# Minibinder design against a Chitinophagaceae thioredoxin domain-containing protein

The target is a thioredoxin domain-containing protein from Chitinophagaceae.

Target sequence: MQKFYIILMIVGFACNQSIKTEPATPLIRLPEMTEIKLLDLKMQPVNLENHKGKTIFINFWATWCKPCVEEMASIEKAQALMNSNEIVFLLASSEGIEEIKEFSRNHNYTFNYVHLENGEALNIQALPTTFIINPKGRIVFSEMGSRNWDETANINLIKNINNQHD

Starting binder sequence: SDEDEELAERLLREAAETDNPRLAQMIALIVYYFRKRREEQGPDVTFRDLDNRFVPLDPEVDRELRRAIREIRRELQ

The two are predicted to dock like this:
């Protein structure tokens, strides 16, 4: 029996009482990269370890999520501004693989679509959610909510993570 | 605006009073990201700007959150 209601805690923060900055704040621990379970659209496991040495941008989305779909053009532009040998973009949905395939056929994006097997275990509570994994395999960015990913500040955020060796 | 910060504060009181821990957690997250975006982008960021940028996965939480936001906005008019 688990109670992650305490996630609103404010661990060790009784003195300051505020919810702090990154998703590593007291609300939710960040998962390890190995806890993210992905399938490609042929139902084969996607091993994130094969991308170590690269930055991995994982966007969690669904076809019914309007802000998810609205930000996709900016994600595609951000992807186009990156070196694919250094940064991998994955669009992960917990929906059935056939639903993801139908979306991909009806939209002219060049994304790496994947199926997320274990969304509940990752404690993702809203869409879109974005994880960025640095070249060392650590999740160093986790945010709820859409962004204009092709804006200079966001491009710089991604590139700075890619340049980190920690 | 000050109205958006008042909305955030009233939502946090709802989170403290509710028996629904998923709603309480969602409120804490949306208020956290609202304030974070204000720190990054300035005071002109509205709560509506953030509210339009995500959808809760739990439909009951989504419904209850939207209702709470609507009621608080009506009270603040």
């Amino acid at each position: 029996m688990q109670k992650f209601y305490i996630i609103l805690m404010i661990v060790g923060f009784a003195c300051n009482q505020s919810i702090k900055t990154e998703p590593a704040t007291p609300l939710i621990r960040l998962p390890e990269m190995t806890e993210i379970k992905l399938l490609d659209l042929k139902m084969q496991p996607v091993n994130l370890e094969n991308h170590k040495g690269k930055t991995i941008f994982i966007n969690f989305w669904a076809t019914w999520c309007k802000p998810c779909v609205e930000e996709m053009a900016s994600i595609e532009k951000a992807q186009a501004l990156m070196n694919s040998n250094e940064i991998v973009f994955l669009l992960a949905s917990s929906e059935g693989i056939e639903e993801i395939k139908e979306f991909s056929r009806n939209h002219n994006y060049t994304f790496n679509y994947v199926h997320l097997e274990n969304g509940e275990a990752l404690n993702i509570q809203a869409l879109p959610t974005t994880f960025i994994i640095n070249p060392k395999g650590r999740i160093v960015f986790s945010e709820m909510g859409s962004r204009n990913w092709d804006e200079t500040a966001n491009i710089n955020l991604i590139k700075n993570i890619n340049n980190q060796h920690d | 605006s000050d109205e958006d910060e008042e909305l955030a504060e009233r939502l946090l009181r709802e989170a403290a009073e509710t028996d629904n821990p998923r709603l309480a957690q969602m409120i804490a997250l949306i208020v956290y990201y609202f304030r974070k975006r204000r720190e990054e982008q300035g005071p002109d960021v509205t709560f509506r700007d953030l509210d339009n940028r995500f959808v809760p996965l739990d439909p009951e939480v989504d419904r209850e959150l939207r209702r709470a936001i609507r009621e608080i906005r009506r009270e603040l008019q």

All structures and binding effects described here are computed predictions, and none is an experimental measurement.

## 1. L57A

Binder Leu57, in a loop, rests against target Trp64, Gln125 and Leu127 and forms a backbone-to-backbone hydrogen bond with Gln125. Shortening it to alanine is predicted to destabilize the complex, so leucine stays.

Ala57 keeps its hold on Gln125 but cannot reach Trp64 or Leu127, and binder Arg53 loses a hydrogen bond to target Ser146. The leucine probably earns its place by covering those nonpolar side chains.

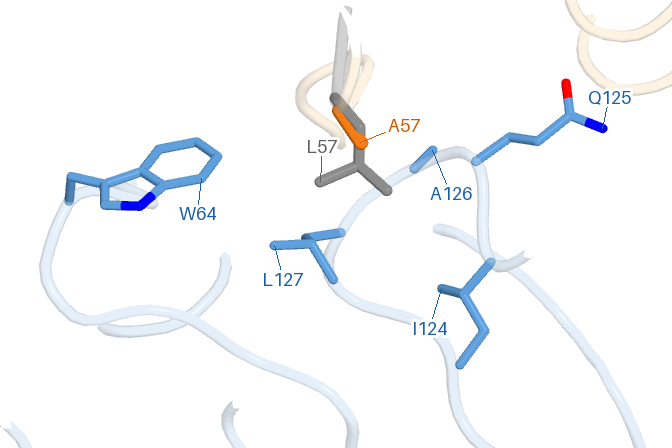
L57A near target Trp64, Gln125 and Leu127, with the old side chain in gray, the new one in orange and target residues in blue. The close-ups each come from a single predicted structure, whose polar contacts are dashed; the description keeps to bonds found in a majority of the models.

## 2. P56V

The neighboring binder residue, Pro56, only grazes target Gln125 and Ala126. With valine there, predicted binding is essentially unchanged, and the edit is set aside.

Val56 is just as peripheral. Binder Ile30 gains contact with target Met144, while binder Gln25 slips off target Gln125. The loop apparently does not depend on proline's rigid ring.

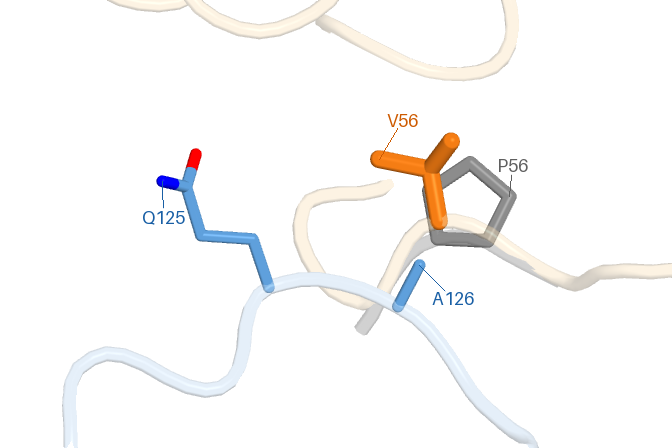
P56V beside target Gln125 and Ala126.

## 3. A8L

Ala8, in the binder's first helix, has no lasting contact with the target. The leucine variant is predicted to bind more tightly and becomes the best design so far.

Leu8 does not engage the target either, so contacts do not explain the gain. A larger nonpolar side chain might improve the binder's internal packing, but that is conjecture.

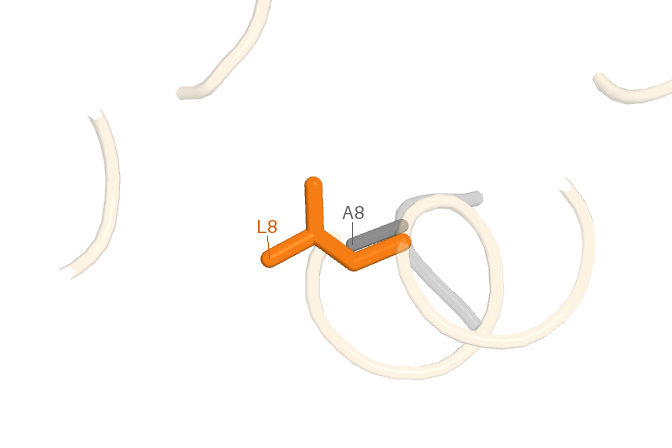
A8L, with no target residue near enough to be drawn.

## 4. L29I

In the best design so far, Leu29 of the second helix lies against target Gln125. Swapping it for isoleucine leaves the predicted stability about the same, and leucine is retained.

Ile29 still meets Gln125, but the binder settles differently. Its Met26 and Arg37 gain contacts with target Met144, and its Tyr33 gains a hydrogen bond to target Ser142. Meanwhile, binder Gln25 and Met26 leave Gln125, and binder Phe54 leaves target Ala126. These changes seem to cancel.

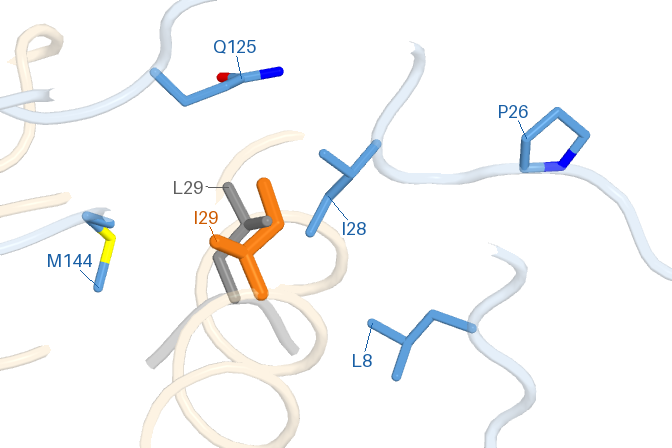
L29I among target Pro26, Ile28, Gln125 and Met144.

## 5. L12K

This edit puts lysine in place of Leu12, a first-helix residue that does not engage the target. No clear change in binding is predicted, and the edit is not kept.

Lys12 also forms no persistent contact, although binder Arg37 loses its hydrogen bond to the backbone of target Gly145. The added charge seems to be tolerated without finding a partner.

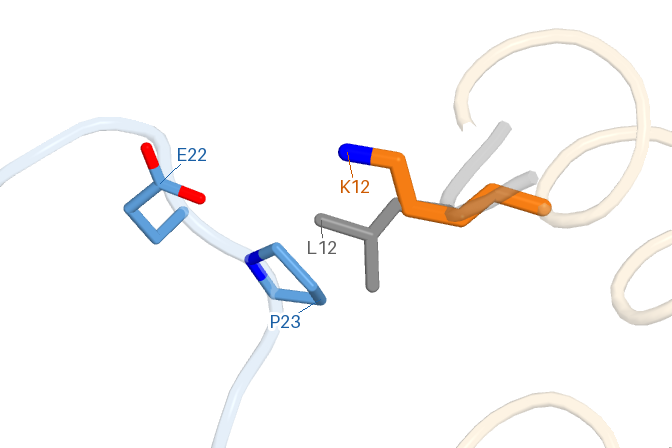
L12K with target Glu22 and Pro23.

## 6. A28L

Binder Ala28, in the second helix, has no consistent target partner in the best design so far. Leucine here is predicted to be neutral, so alanine remains.

Leu28 does reach target Leu27. Nonpolar contact is often favorable, but this one may be too peripheral to matter.

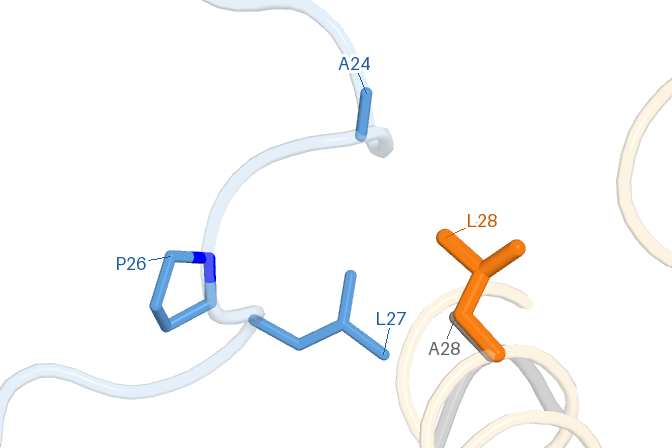
A28L near target Ala24, Pro26 and Leu27.

## 7. K36P

Lys36, further along the binder's second helix, brushes target Phe141, Ser142 and Glu143. The proline variant is predicted to bind more weakly and is dropped.

Pro36 makes no lasting contact, and the binder moves on the target. Binder Arg37 loses its salt bridge to target Glu143 and its hydrogen bonds to the Gly145 and Ser146 backbone. New contacts, including binder Met26 and Phe34 against target Met144, do not compensate. Proline lacks the amide hydrogen that a helix needs, so it probably distorts the segment that positions Arg37.

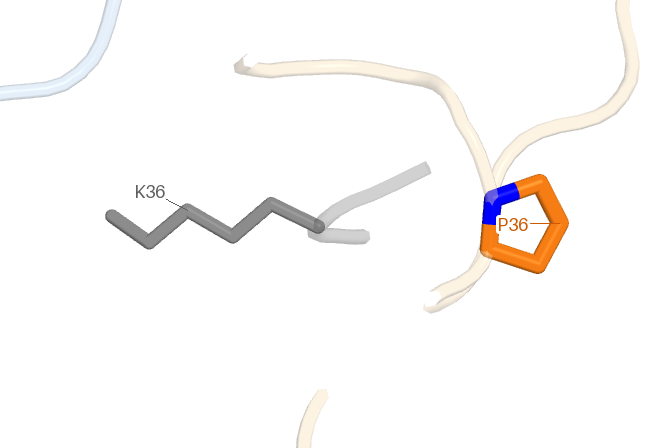
K36P with the old binder overlaid on the new pose and no target residue close enough to draw.

## 8. R37N

Binder Arg37 forms a salt bridge with target Glu143 and hydrogen bonds to the backbone of Gly145 and Ser146, while sitting near the like-charged Arg147. Replacing it with asparagine is predicted to destabilize the complex, and arginine stays.

Asn37 holds none of these partners, and the binder shifts. Its Glu40 loses a salt bridge to target Arg147, and its Arg53 loses a hydrogen bond to Ser146. Arginine's reach, charge and hydrogen-bond donors likely outweigh any repulsion from Arg147, whereas asparagine is short and neutral.

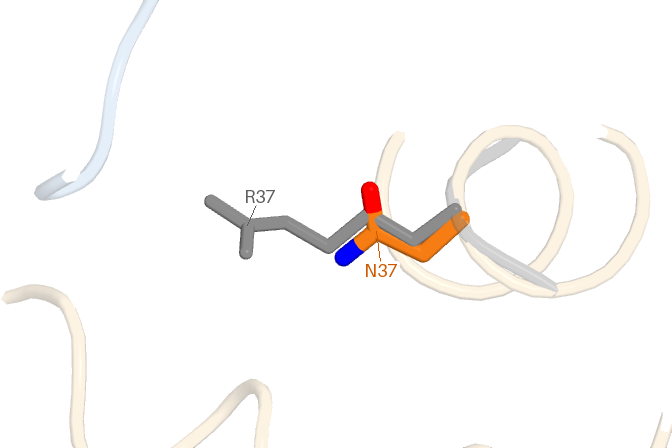
R37N with the old binder superposed on the new pose and no target residue within drawing range.

## 9. R53F

Arg53, in the binder's loop, lies along target Ser146 and hydrogen bonds to it through both backbone and side chain. With phenylalanine, the binder is predicted to bind more weakly, so the edit is discarded.

Phe53 keeps only the backbone-to-backbone bond, and binder Gln25 loses touch with target Gln125. The ring cannot replace arginine's hydrogen-bond donors, which suggests that this spot needs polar chemistry more than bulk.

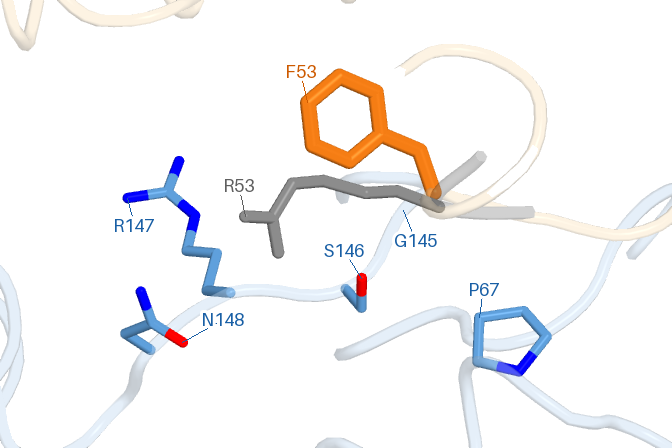
R53F near target Pro67, Gly145, Ser146, Arg147 and Asn148.

## 10. L50Y

Leu50, in the binder's third helix, makes no sustained contact with the target. Tyrosine at this position is predicted to stabilize the complex and joins Leu8 in the best design so far.

Tyr50 hydrogen bonds to the backbone of target Met144, and binder Tyr33 switches its hydrogen bond from the backbone of target Ser142 to the side chain. The likely benefit is that tyrosine carries a hydroxyl far enough to reach a backbone group that leucine cannot bond with.

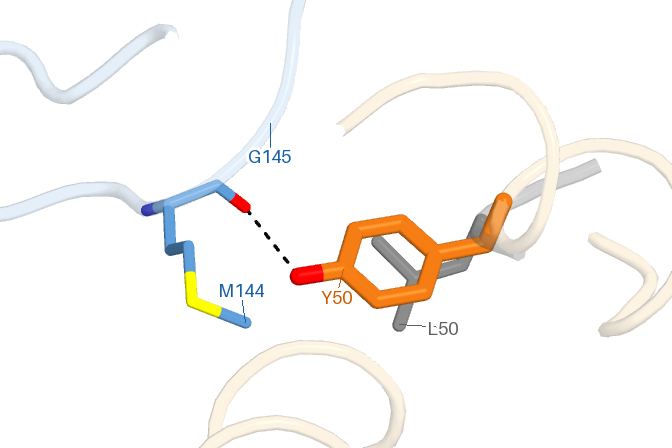
L50Y beside target Met144 and Gly145.

## 11. Y33N

Binder Tyr33, in the second helix, hydrogen bonds to target Ser142 and leans on Glu143 and Met144. Asparagine makes little difference to predicted binding, and tyrosine is retained.

Asn33 still touches Met144 and gains a hydrogen bond to its backbone. Binder Tyr32 loses contact with target Ile28, and binder Lys36 loses both a salt bridge to target Glu143 and its proximity to the like-charged Arg147. The new bond may offset the losses, so a ring appears optional here.

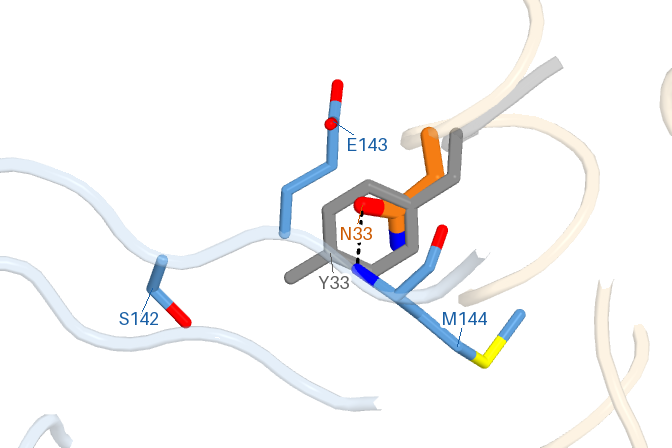
Y33N against target Ser142, Glu143 and Met144.

## 12. R22K

Arg22, early in the binder's second helix, makes only glancing contact with target Gln125. The complex is predicted to be about as stable with lysine, and the edit is not adopted.

Lys22 has no regular target partner. The charge is preserved, and the lost contact probably contributed little.

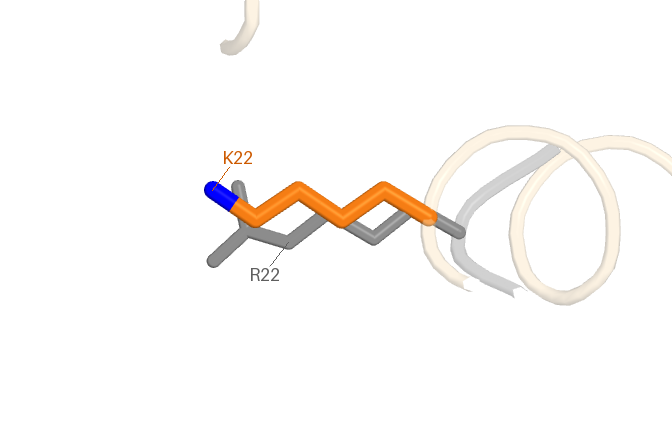
R22K, with no target residue close enough to appear.

## 13. Q25N

One helical turn along, binder Gln25 rests on target Gln125. Shortening it to asparagine has no clear effect on predicted binding, so glutamine stays.

Asn25 gives up Gln125 and hydrogen bonds to target Asn123 instead, apparently an even trade.

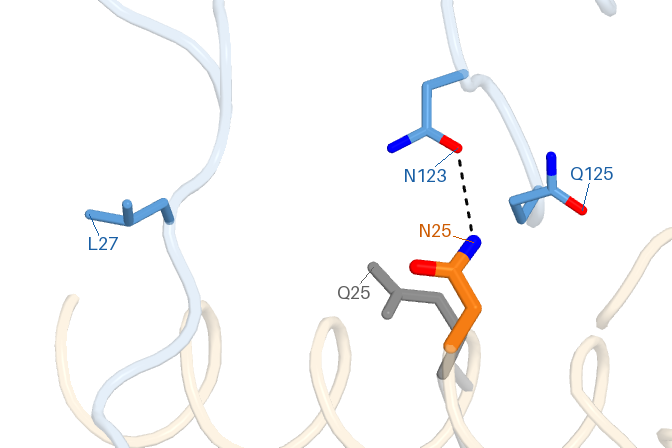
Q25N near target Leu27, Asn123 and Gln125.

## 14. Q25E

Binder Gln25, in contact with target Gln125, now becomes glutamate, similar in shape but negatively charged. The variant is predicted to bind about as tightly as the best design so far and is not carried forward.

Glu25 keeps the Gln125 contact, presumably because its length is the same. Elsewhere, binder Lys36 loses its salt bridge to target Glu143 but also leaves the vicinity of Arg147.

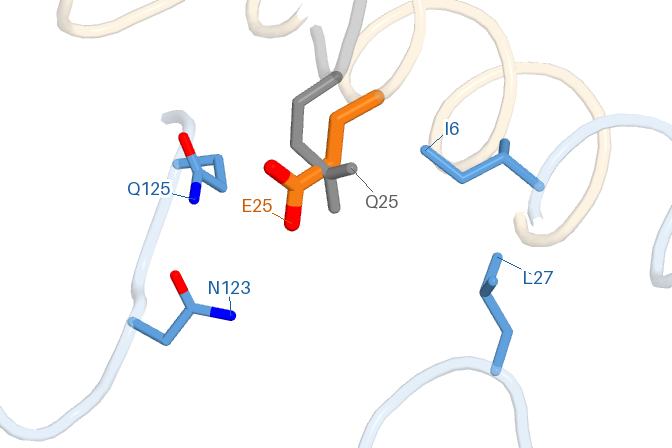
Q25E with target Ile6, Leu27, Asn123 and Gln125.

## 15. Q25W

Here bulky tryptophan replaces binder Gln25 where it meets target Gln125. Predicted stability stays level, and glutamine remains.

Trp25 touches target Pro26 as well as Gln125, and binder Lys36 is no longer close to target Arg147. Since shorter, charged and aromatic side chains all fare alike, position 25 probably lies at a permissive edge of the interface.

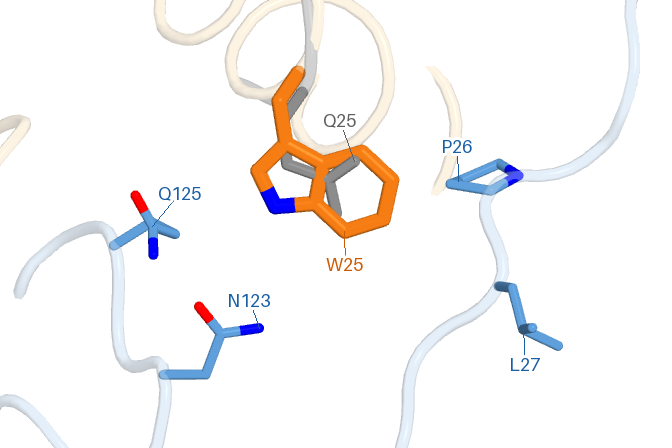
Q25W among target Pro26, Leu27, Asn123 and Gln125.

## 16. L29Y

In the best design so far, binder Leu29 nestles against target Ile28, Gln125 and Met144. Changing it to tyrosine leaves predicted binding much as it was, and leucine is kept.

Tyr29 meets the same residues and adds no hydrogen bond. Together with the isoleucine result, this suggests that the site accepts sizable hydrophobic side chains of varied shape.

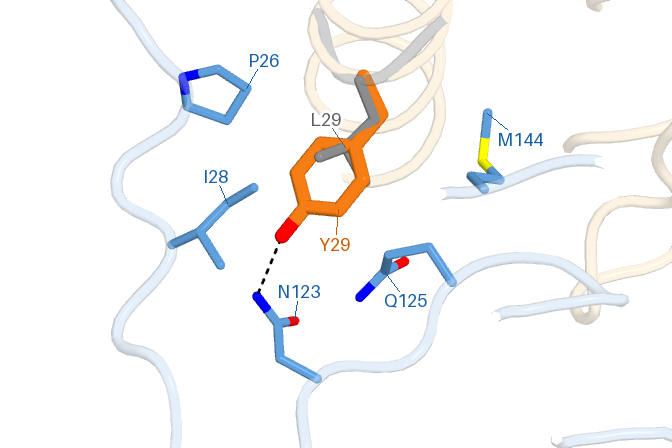
L29Y near target Pro26, Ile28, Asn123, Gln125 and Met144.

## The resulting design

The best design overall comes from trial 10 and carries A8L and L50Y. It is predicted to bind far more tightly than the starting binder, and its interface is modelled with confidence.

Final binder sequence: SDEDEELLERLLREAAETDNPRLAQMIALIVYYFRKRREEQGPDVTFRDYDNRFVPLDPEVDRELRRAIREIRRELQ

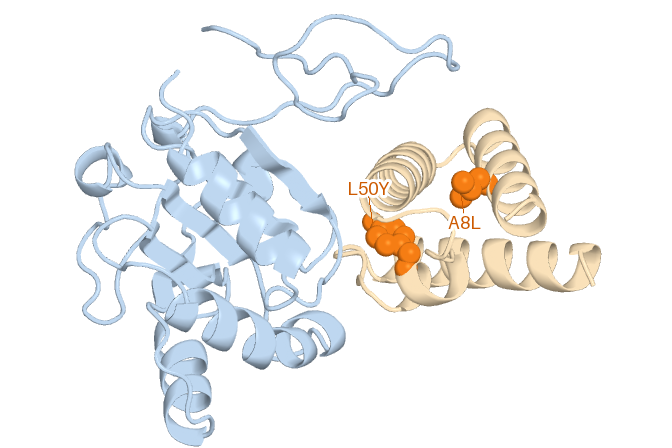
The final complex, with the target in pale blue, the binder in pale orange and the side chains that differ from the start as orange spheres.

## What this target wants from a binder

The predictions favor a binder that combines a nonpolar anchor with a polar network. The anchor is binder Leu57, large enough to cover target Trp64 and Leu127. Nearby, binder Val55 contacts target Trp64 and Pro67, though it is not varied here. The backbones of these binder residues pair with target Gln125 and Leu127, respectively.

Along target Glu143 to Ser146, the predictions favor long side chains that donate hydrogen bonds. Binder Arg37 pairs with Glu143 and the Gly145 and Ser146 backbone, Arg53 bonds to Ser146, and Tyr50 reaches the Met144 backbone. Leucine is also preferred to alanine at binder position 8, for reasons the contacts do not reveal.

Binder position 29 accepts leucine, isoleucine or tyrosine, and position 33 accepts either tyrosine or asparagine. The edits tried at 12, 22, 25, 28 and 56 make little predicted difference, even when they add a contact. The changes to avoid, on these predictions, are trimming Leu57, replacing Arg37 with a short neutral residue, putting a nonpolar ring in place of Arg53, and introducing proline into the helix at position 36.